Q: The target is the addiction module toxin RelE from Candidatus Sungbacteria: MPARKIEWIEYSSKYTRSFRKLPRGIQEKAREREYIFMADAFDPRLKTHKLHGIFQGYWGYSVDNKYRVIFRFLNGSDALFFDIGLHPIYGGSE

The starting minibinder is: EIIRLLREILYIAFLFKKKVKKPVDVLINVNHLRITAQYGDTGGFAINLEGLSDEEIIKQLKRFVKKLREALEKVEEEEEEEQ

Here is the predicted structure of the unmutated complex.
């Protein structure tokens, strides 16, 4: 399967506020993971997956064992980052 | 053209510093050819230029300049309303 390259990310207000509250070490990991995401949104290290329930239409990827980015794909090679924060490992309970 | 667009980005970032009190970050990561802007708690954007042709880079830099200029205008408007 070809890589899903993301050339442009838009950060929502919610994402920006949540990011600023993260521990500095997690902020750094989030930027490293974002680089991986932009090269291939489905890189196995990210564990990218669809979300359900109130986040229907959104996706998640892992920053660390504890932290996750919530995003959606836009047109072409664009993505919208909606939020970042702690997330239970159990995806189905979302 | 690429150099000119990068100068424009820096100029707009400088205007943020001079005209706006809210925090603003514009980060250039030369190792990954990535530029990120975040301003206050209102939003931001990032681009990845790695692997792009010169034509594609110019297109994305023009988009970045436009968005950053629009962001400056919006934040200036919001600060004027708070006075």
């Amino acid at each position: 399967m070809p890589a899903r390259k993301i050339e442009w990310i838009e950060y929502s207000s919610k994402y920006t506020r949540s990011f600023r509250k993260l521990p500095r070490g997690i902020q750094e990991k989030a930027r490293e993971r974002e680089y991986i995401f932009m090269a291939d949104a489905f890189d196995p290290r990210l564990k990218t997956h669809k979300l359900h329930g109130i986040f229907q239409g959104y996706w998640g990827y892992s920053v660390d064992n504890k932290y996750r980015v919530i995003f959606r794909f836009l047109n072409g090679s664009d993505a919208l980052f909606f939020d970042i924060g702690l997330h239970p490992i159990y995806g189905g309970s979302e | 053209e690429i150099i000119r667009l990068l100068r424009e980005i820096l100029y707009i970032a400088f205007l943020f510093k001079k005209k706006v009190k809210k925090p603003v970050d514009v980060l250039i990561n030369v190792n990954h050819l990535r530029i990120t802007a975040q301003y206050g708690d209102t939003g931001g954007f990032a681009i990845n230029l790695e692997g792009l042709s010169d034509e594609e880079i110019i297109k994305q830099l023009k988009r970045f300049v436009k968005k950053l200029r629009e962001a400056l205008e919006k934040v200036e408007e919001e600060e004027e309303e708070e006075q």

A: All structures and binding outcomes here come from computational prediction, not measurement.

Q: The first step is G44R, in the binder's third strand, where the glycine makes a backbone hydrogen bond with target Y11. Does it cost us any binding?

A: Yes, the predicted loss is large, and the starting design remains the incumbent. No reliable bound arrangement emerges, so there are no new contacts to read. Possibly arginine cannot fit where the two backbones pair.

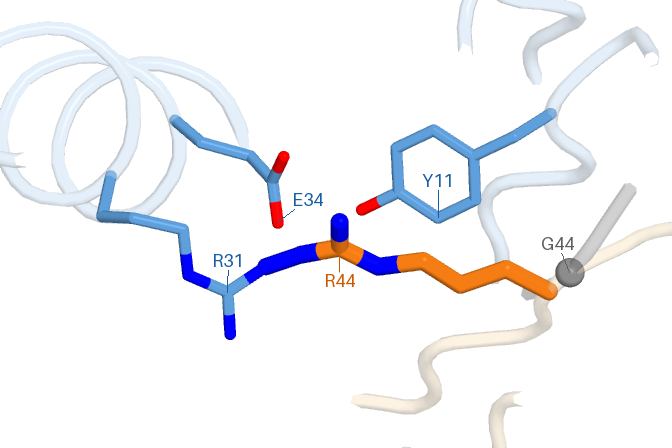
Binder change G44R near target Y11, R31 and E34, with the old side chain gray, the new one orange and target residues blue. Each close-up shows one of several predicted models, with close polar atoms joined by dashes; only those that persist from model to model count as bonds in the text.

Q: Next door, binder F45 rests against target W8 and E10. Tell me what F45I does to affinity.

A: It raises predicted affinity, and I45 joins the incumbent. Isoleucine keeps the W8 contact, though E10 drops away in this model. Beta-branched residues suit strands, so it may steady the pairing with the target.

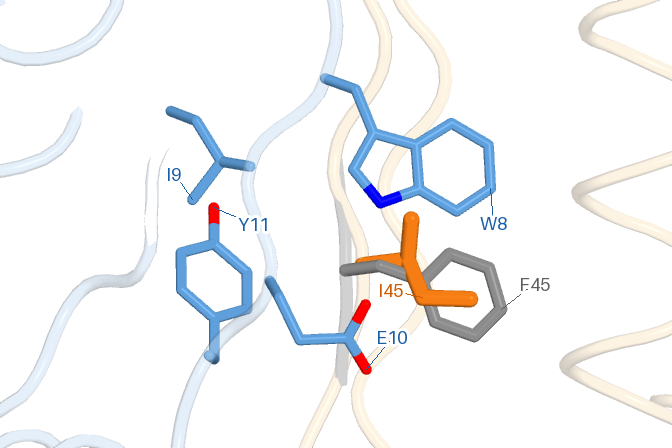
Binder change F45I with target W8, I9, E10 and Y11.

Q: Binder T36, in the second strand, lies against target Y11. Is T36I favourable?

A: It is predicted to be neutral, so threonine stays. Isoleucine touches both Y11 and target R31, while binder R34 shifts from target M38 to Y35. Either branched side chain seems adequate here.

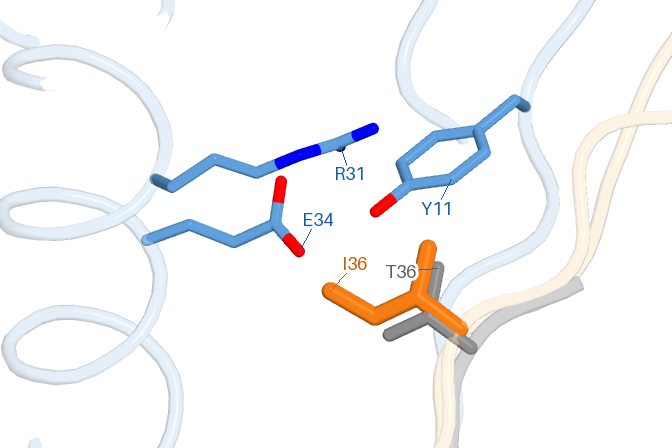
Binder change T36I with target Y11, R31 and E34.

Q: In the binder's second helix, Q60 grazes target E7 and W8, and F64 leans on W8. Do Q60M and F64Y together cost anything?

A: No, predicted binding holds about level, and the incumbent stands. Methionine sits more fully against E7 and W8, and tyrosine keeps the W8 contact. Binder K67 loses its salt bridge to target E10, perhaps offsetting the extra packing.

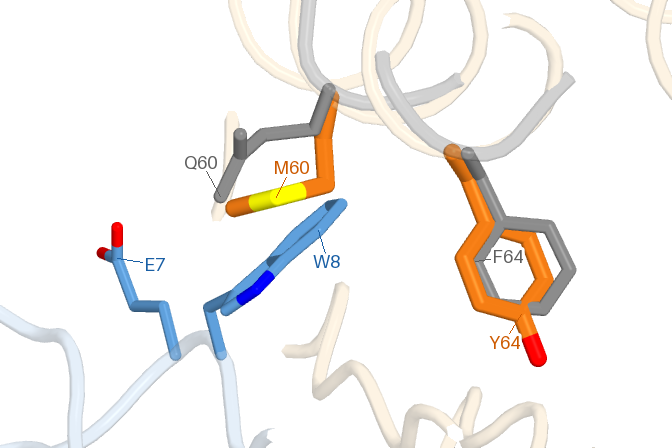
Binder changes Q60M and F64Y with target E7 and W8.

Q: Binder A46, in the third strand, pairs its backbone with target I9 and touches Y11. What does A46Y do to affinity?

A: It sharply lowers predicted affinity, so alanine stays. Tyrosine keeps the backbone bond and contacts target I9, Y11 and M38. However, binder H32 loses its packing with target Y35, and binder R34 its salt bridge to target E34. The ring probably crowds a tight space and displaces its neighbours.

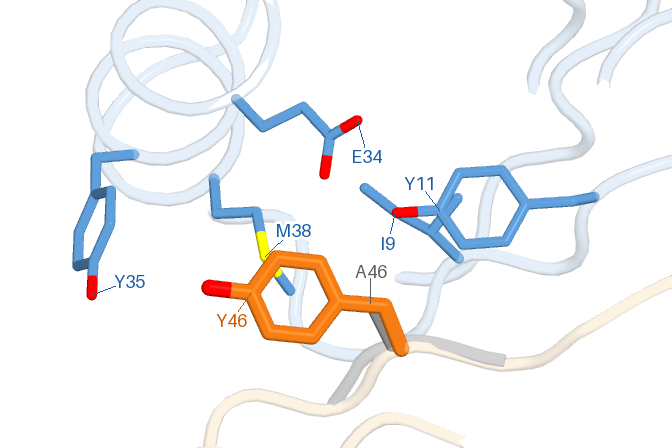
Binder change A46Y with target I9, Y11, E34, Y35 and M38.

Q: Binder loop residue P23 brushes target R20. Binder R34, in the second strand, forms a salt bridge with target E34 and touches target M38. Is P23R with R34P favourable?

A: No, the prediction is unfavourable, and neither is kept. The new arginine finds no lasting partner. Proline retains only M38, and binder T36 loses target Y11. Proline lacks a backbone NH and may distort the strand, but either change could be responsible.

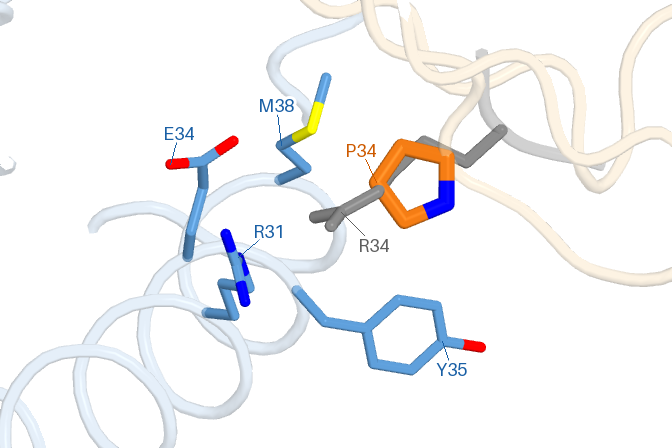
Binder change R34P with target R31, E34, Y35 and M38.

Q: Binder H32, in a loop, hydrogen-bonds to target Y35 and rests against it. Does H32N cost us binding?

A: No, modelled binding is about the same, and histidine stays. Asparagine makes both interactions too, which suggests that the imidazole ring is dispensable.

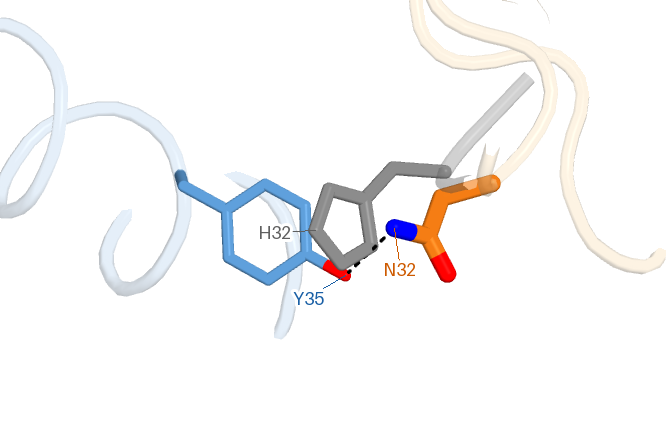
Binder change H32N with target Y35.

Q: Back to binder R34, with its bridge to target E34 and contact with target M38. What does R34V do to affinity?

A: Predicted affinity rises, and V34 enters the incumbent. The salt bridge goes, but valine nestles against target Y35 and M38. Binder N29 gains a hydrogen bond and packing with Y35, and binder P23 settles against target R20. Valine, unlike proline, favours strands, and it probably suits this hydrophobic patch better than a long, charged side chain.

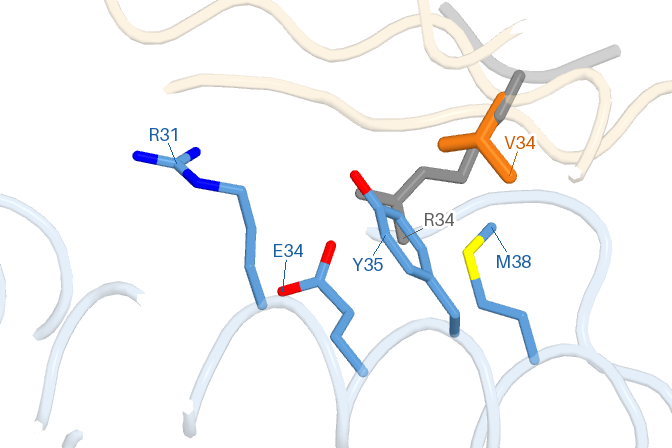
Binder change R34V with target R31, E34, Y35 and M38.

Q: Binder L27, in the first strand, touches target R31, and binder Q38, in the second, touches target Y11. Is L27E with Q38M favourable?

A: Yes, it is predicted to be favourable, and both carry forward. Glutamate forms a salt bridge with R31. Methionine reaches target Y11, Y15 and F19, and its backbone hydrogen-bonds to target R20. Matching charges and a flexible nonpolar chain among aromatic rings could both help, and their shares cannot be separated.

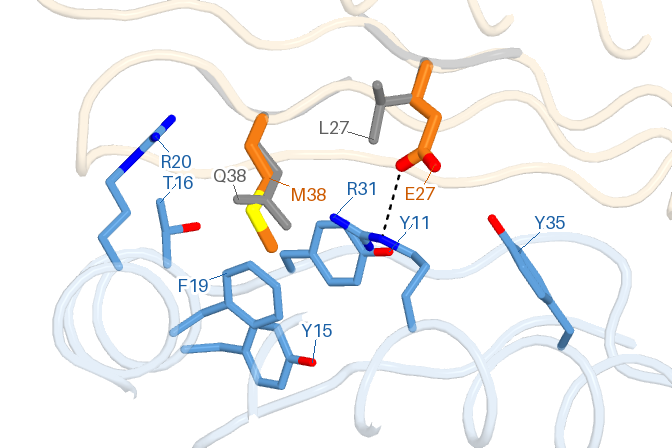
Binder changes Q38M and L27E with target Y11, Y15, T16, F19, R20, R31 and Y35.

Q: In the second helix, binder R63 and K67 both flank target W8 and form salt bridges with target D78 and E10, respectively. Do R63V and K67E cost us anything?

A: Yes, a great deal of predicted binding is lost, and the incumbent stands. Both new residues still touch W8, but the bridges vanish, as do the bonds from binder D25, M38 and G40 to target R20. Removing positive charge and adding negative charge beside these acidic target residues is the likely problem.

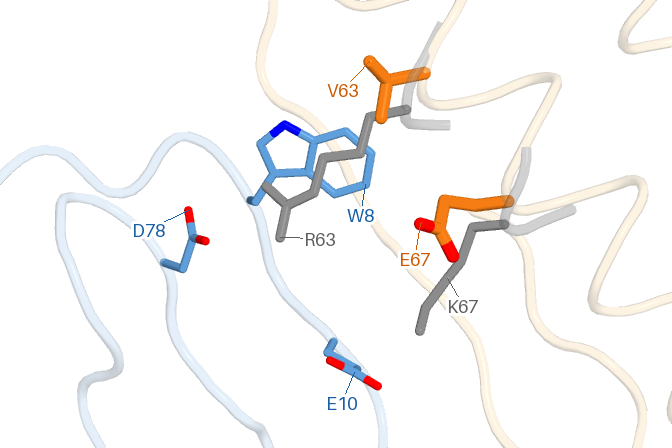
Binder changes R63V and K67E with target W8, E10 and D78.

Q: Binder A46 contacts target I9 and Y11, and binder R63 contacts target W8 and D78. What do A46Y and R63V together do to affinity?

A: Predicted affinity falls steeply, and both are dropped. The model cannot place the binder with any certainty. A46Y was damaging by itself, so this says little about R63V alone.

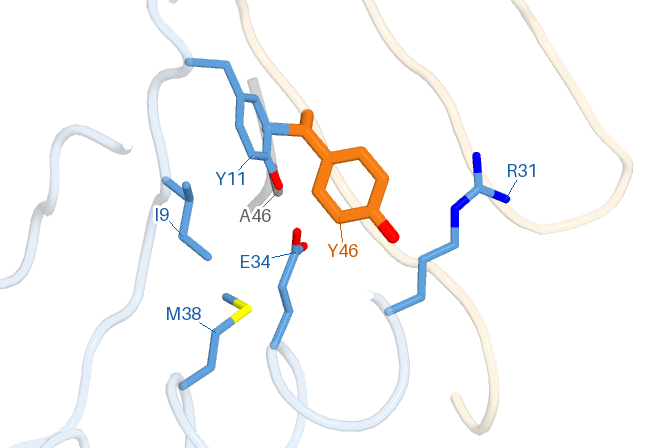
Binder change A46Y with target I9, Y11, R31, E34 and M38.

Q: Binder Y39, in the second strand, only skims target R20, while binder G44 pairs with the backbone of target Y11. Is Y39W with G44N favourable?

A: No, it is strongly unfavourable in the prediction, so the incumbent is unchanged. Tryptophan makes no consistent target contact. Asparagine touches Y11 and hydrogen-bonds to target T16, but the backbone pairing is gone, and binder P23 and D25 lose R20. This fits a need for glycine at 44, although Y39W may contribute.

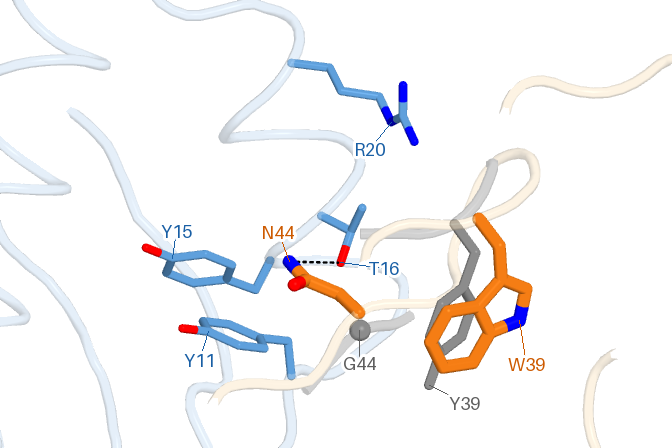
Binder changes G44N and Y39W with target Y11, Y15, T16 and R20.

Q: Now A46I with F64L. The binder's alanine meets target I9 and Y11, and its phenylalanine meets target W8. Is there a cost?

A: Yes, a large one in predicted binding, and neither is adopted. Leucine still touches W8. Isoleucine keeps the backbone bond and contacts target I9, Y11 and M38, as tyrosine did, while binder N29 loses target Y35 and binder P23 loses target R20. Crowding at 46 again looks likely, though F64L is not tested alone.

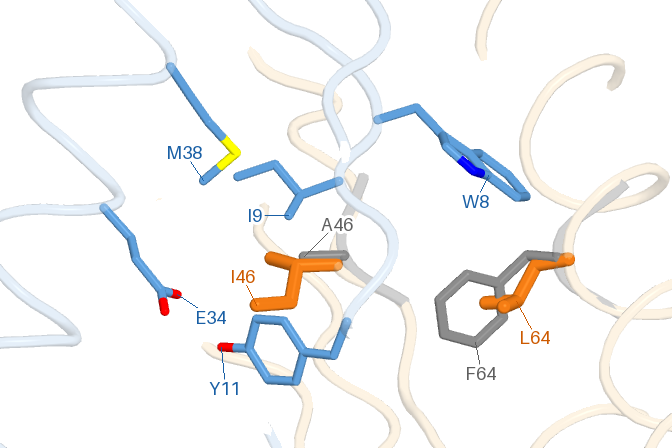
Binder changes A46I and F64L with target W8, I9, Y11, E34 and M38.

Q: Binder N29, in the first strand, hydrogen-bonds to target Y35 and lies against it. Binder L52, in a loop, lightly touches target K5 and E7. What do N29S and L52D do to affinity?

A: They lower computed affinity and are not kept. Serine only grazes target R31, and aspartate has no stable partner. New hydrogen bonds elsewhere, including binder E50 to Y35, do not compensate. Serine may be too short for Y35, and aspartate may be repelled by E7.

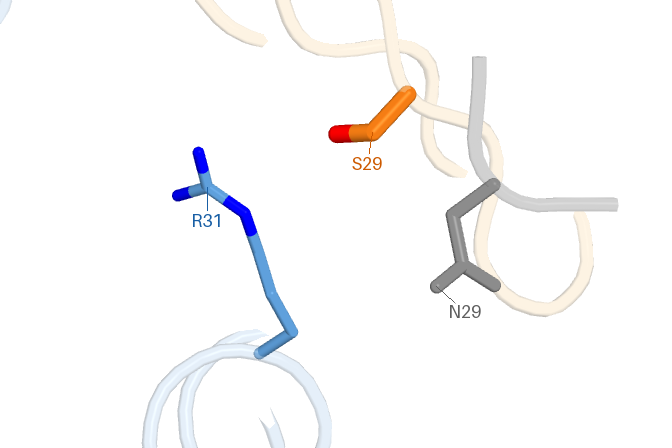
Binder change N29S near target R31, with the old binder superimposed on the new pose.

Q: Binder T42, in the third strand, makes only faint contact with target S13 and T16. Is T42F favourable?

A: No, it is predicted to be unfavourable, so threonine stays. The ring merely brushes target Y11, S12 and S13, and binder N29 loses target Y35 as contacts rearrange. The added bulk seems to shift the binder without finding a pocket.

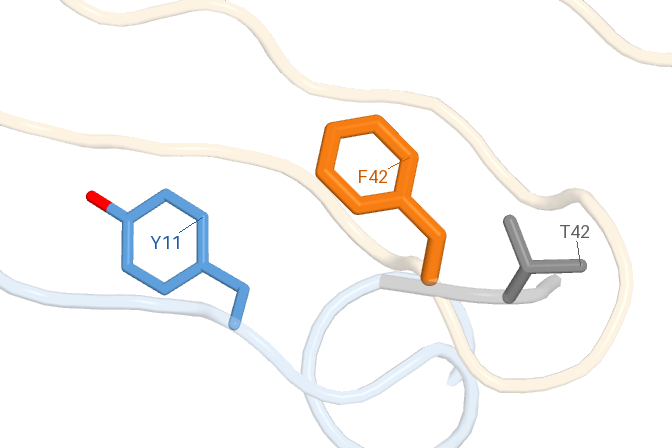
Binder change T42F near target Y11, with the old binder superimposed on the new pose.

Q: Binder Y39 has just its light contact with target R20. Does Y39F cost us binding?

A: Yes, predicted binding drops, and tyrosine stays. Phenylalanine has no persistent target contact, binder P23 and M38 lose R20, and binder I45 loses a contact it had regained with target E10. The hydroxyl may help position this region, but its own contacts do not explain the loss.

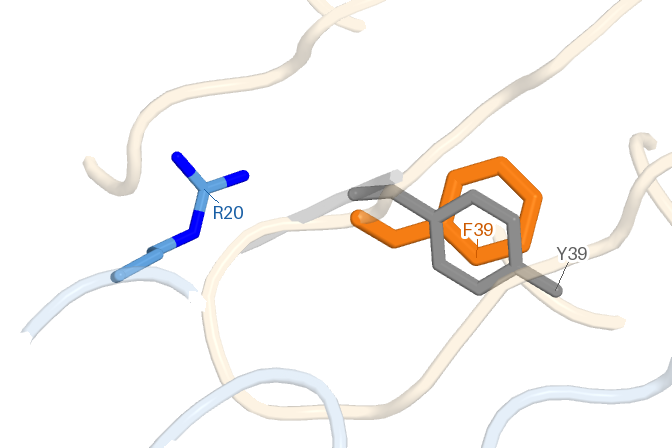
Binder change Y39F with target R20.

Q: Which design is best overall?

A: The incumbent carrying L27E, R34V, Q38M and F45I. It is predicted to bind far better than the start, with a confidently modelled interface. Its sequence is: EIIRLLREILYIAFLFKKKVKKPVDVEINVNHLVITAMYGDTGGIAINLEGLSDEEIIKQLKRFVKKLREALEKVEEEEEEEQ

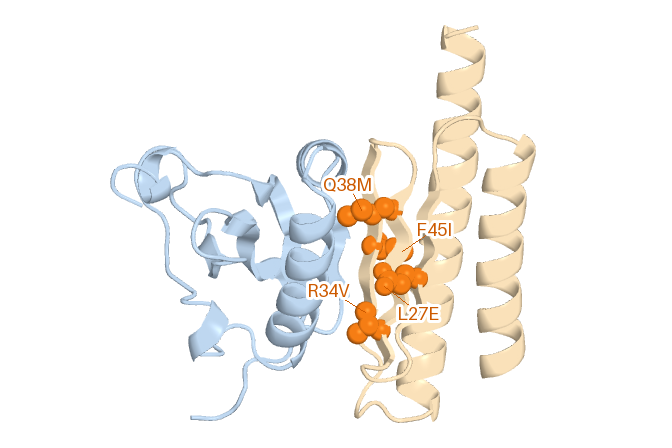
The final complex, with the target pale blue, the binder pale orange and side chains that differ from the start as orange spheres.

Q: What does this target want from a binder?

A: The predictions favour a strand whose backbone pairs with target Y11, I9 and E7 through binder positions 44, 46 and 48, with glycine at 44 and alanine at 46. Isoleucine at 45 suits target W8, which binder I47 and F64 also cover.

They favour nonpolar side chains on the neighbouring strand: valine at 34 against target Y35 and M38, and methionine at 38 among target Y11, Y15 and F19. The methionine's support is shared with glutamate at 27, opposite target R31. Around this core, they favour keeping binder D25 by target R20, N29 by target Y35, and positively charged R63 and K67 by target D78 and E10. Positions 32, 36, 60 and 64 allow some variation.

They argue against bulk at 42, 44 and 46 and against replacing binder Y39. Proline at 34 and acid at 67 also look risky, though each appears only in a pair. Added contacts are no sure guide, since larger residues at 46 touch more of the target in designs predicted to bind far worse.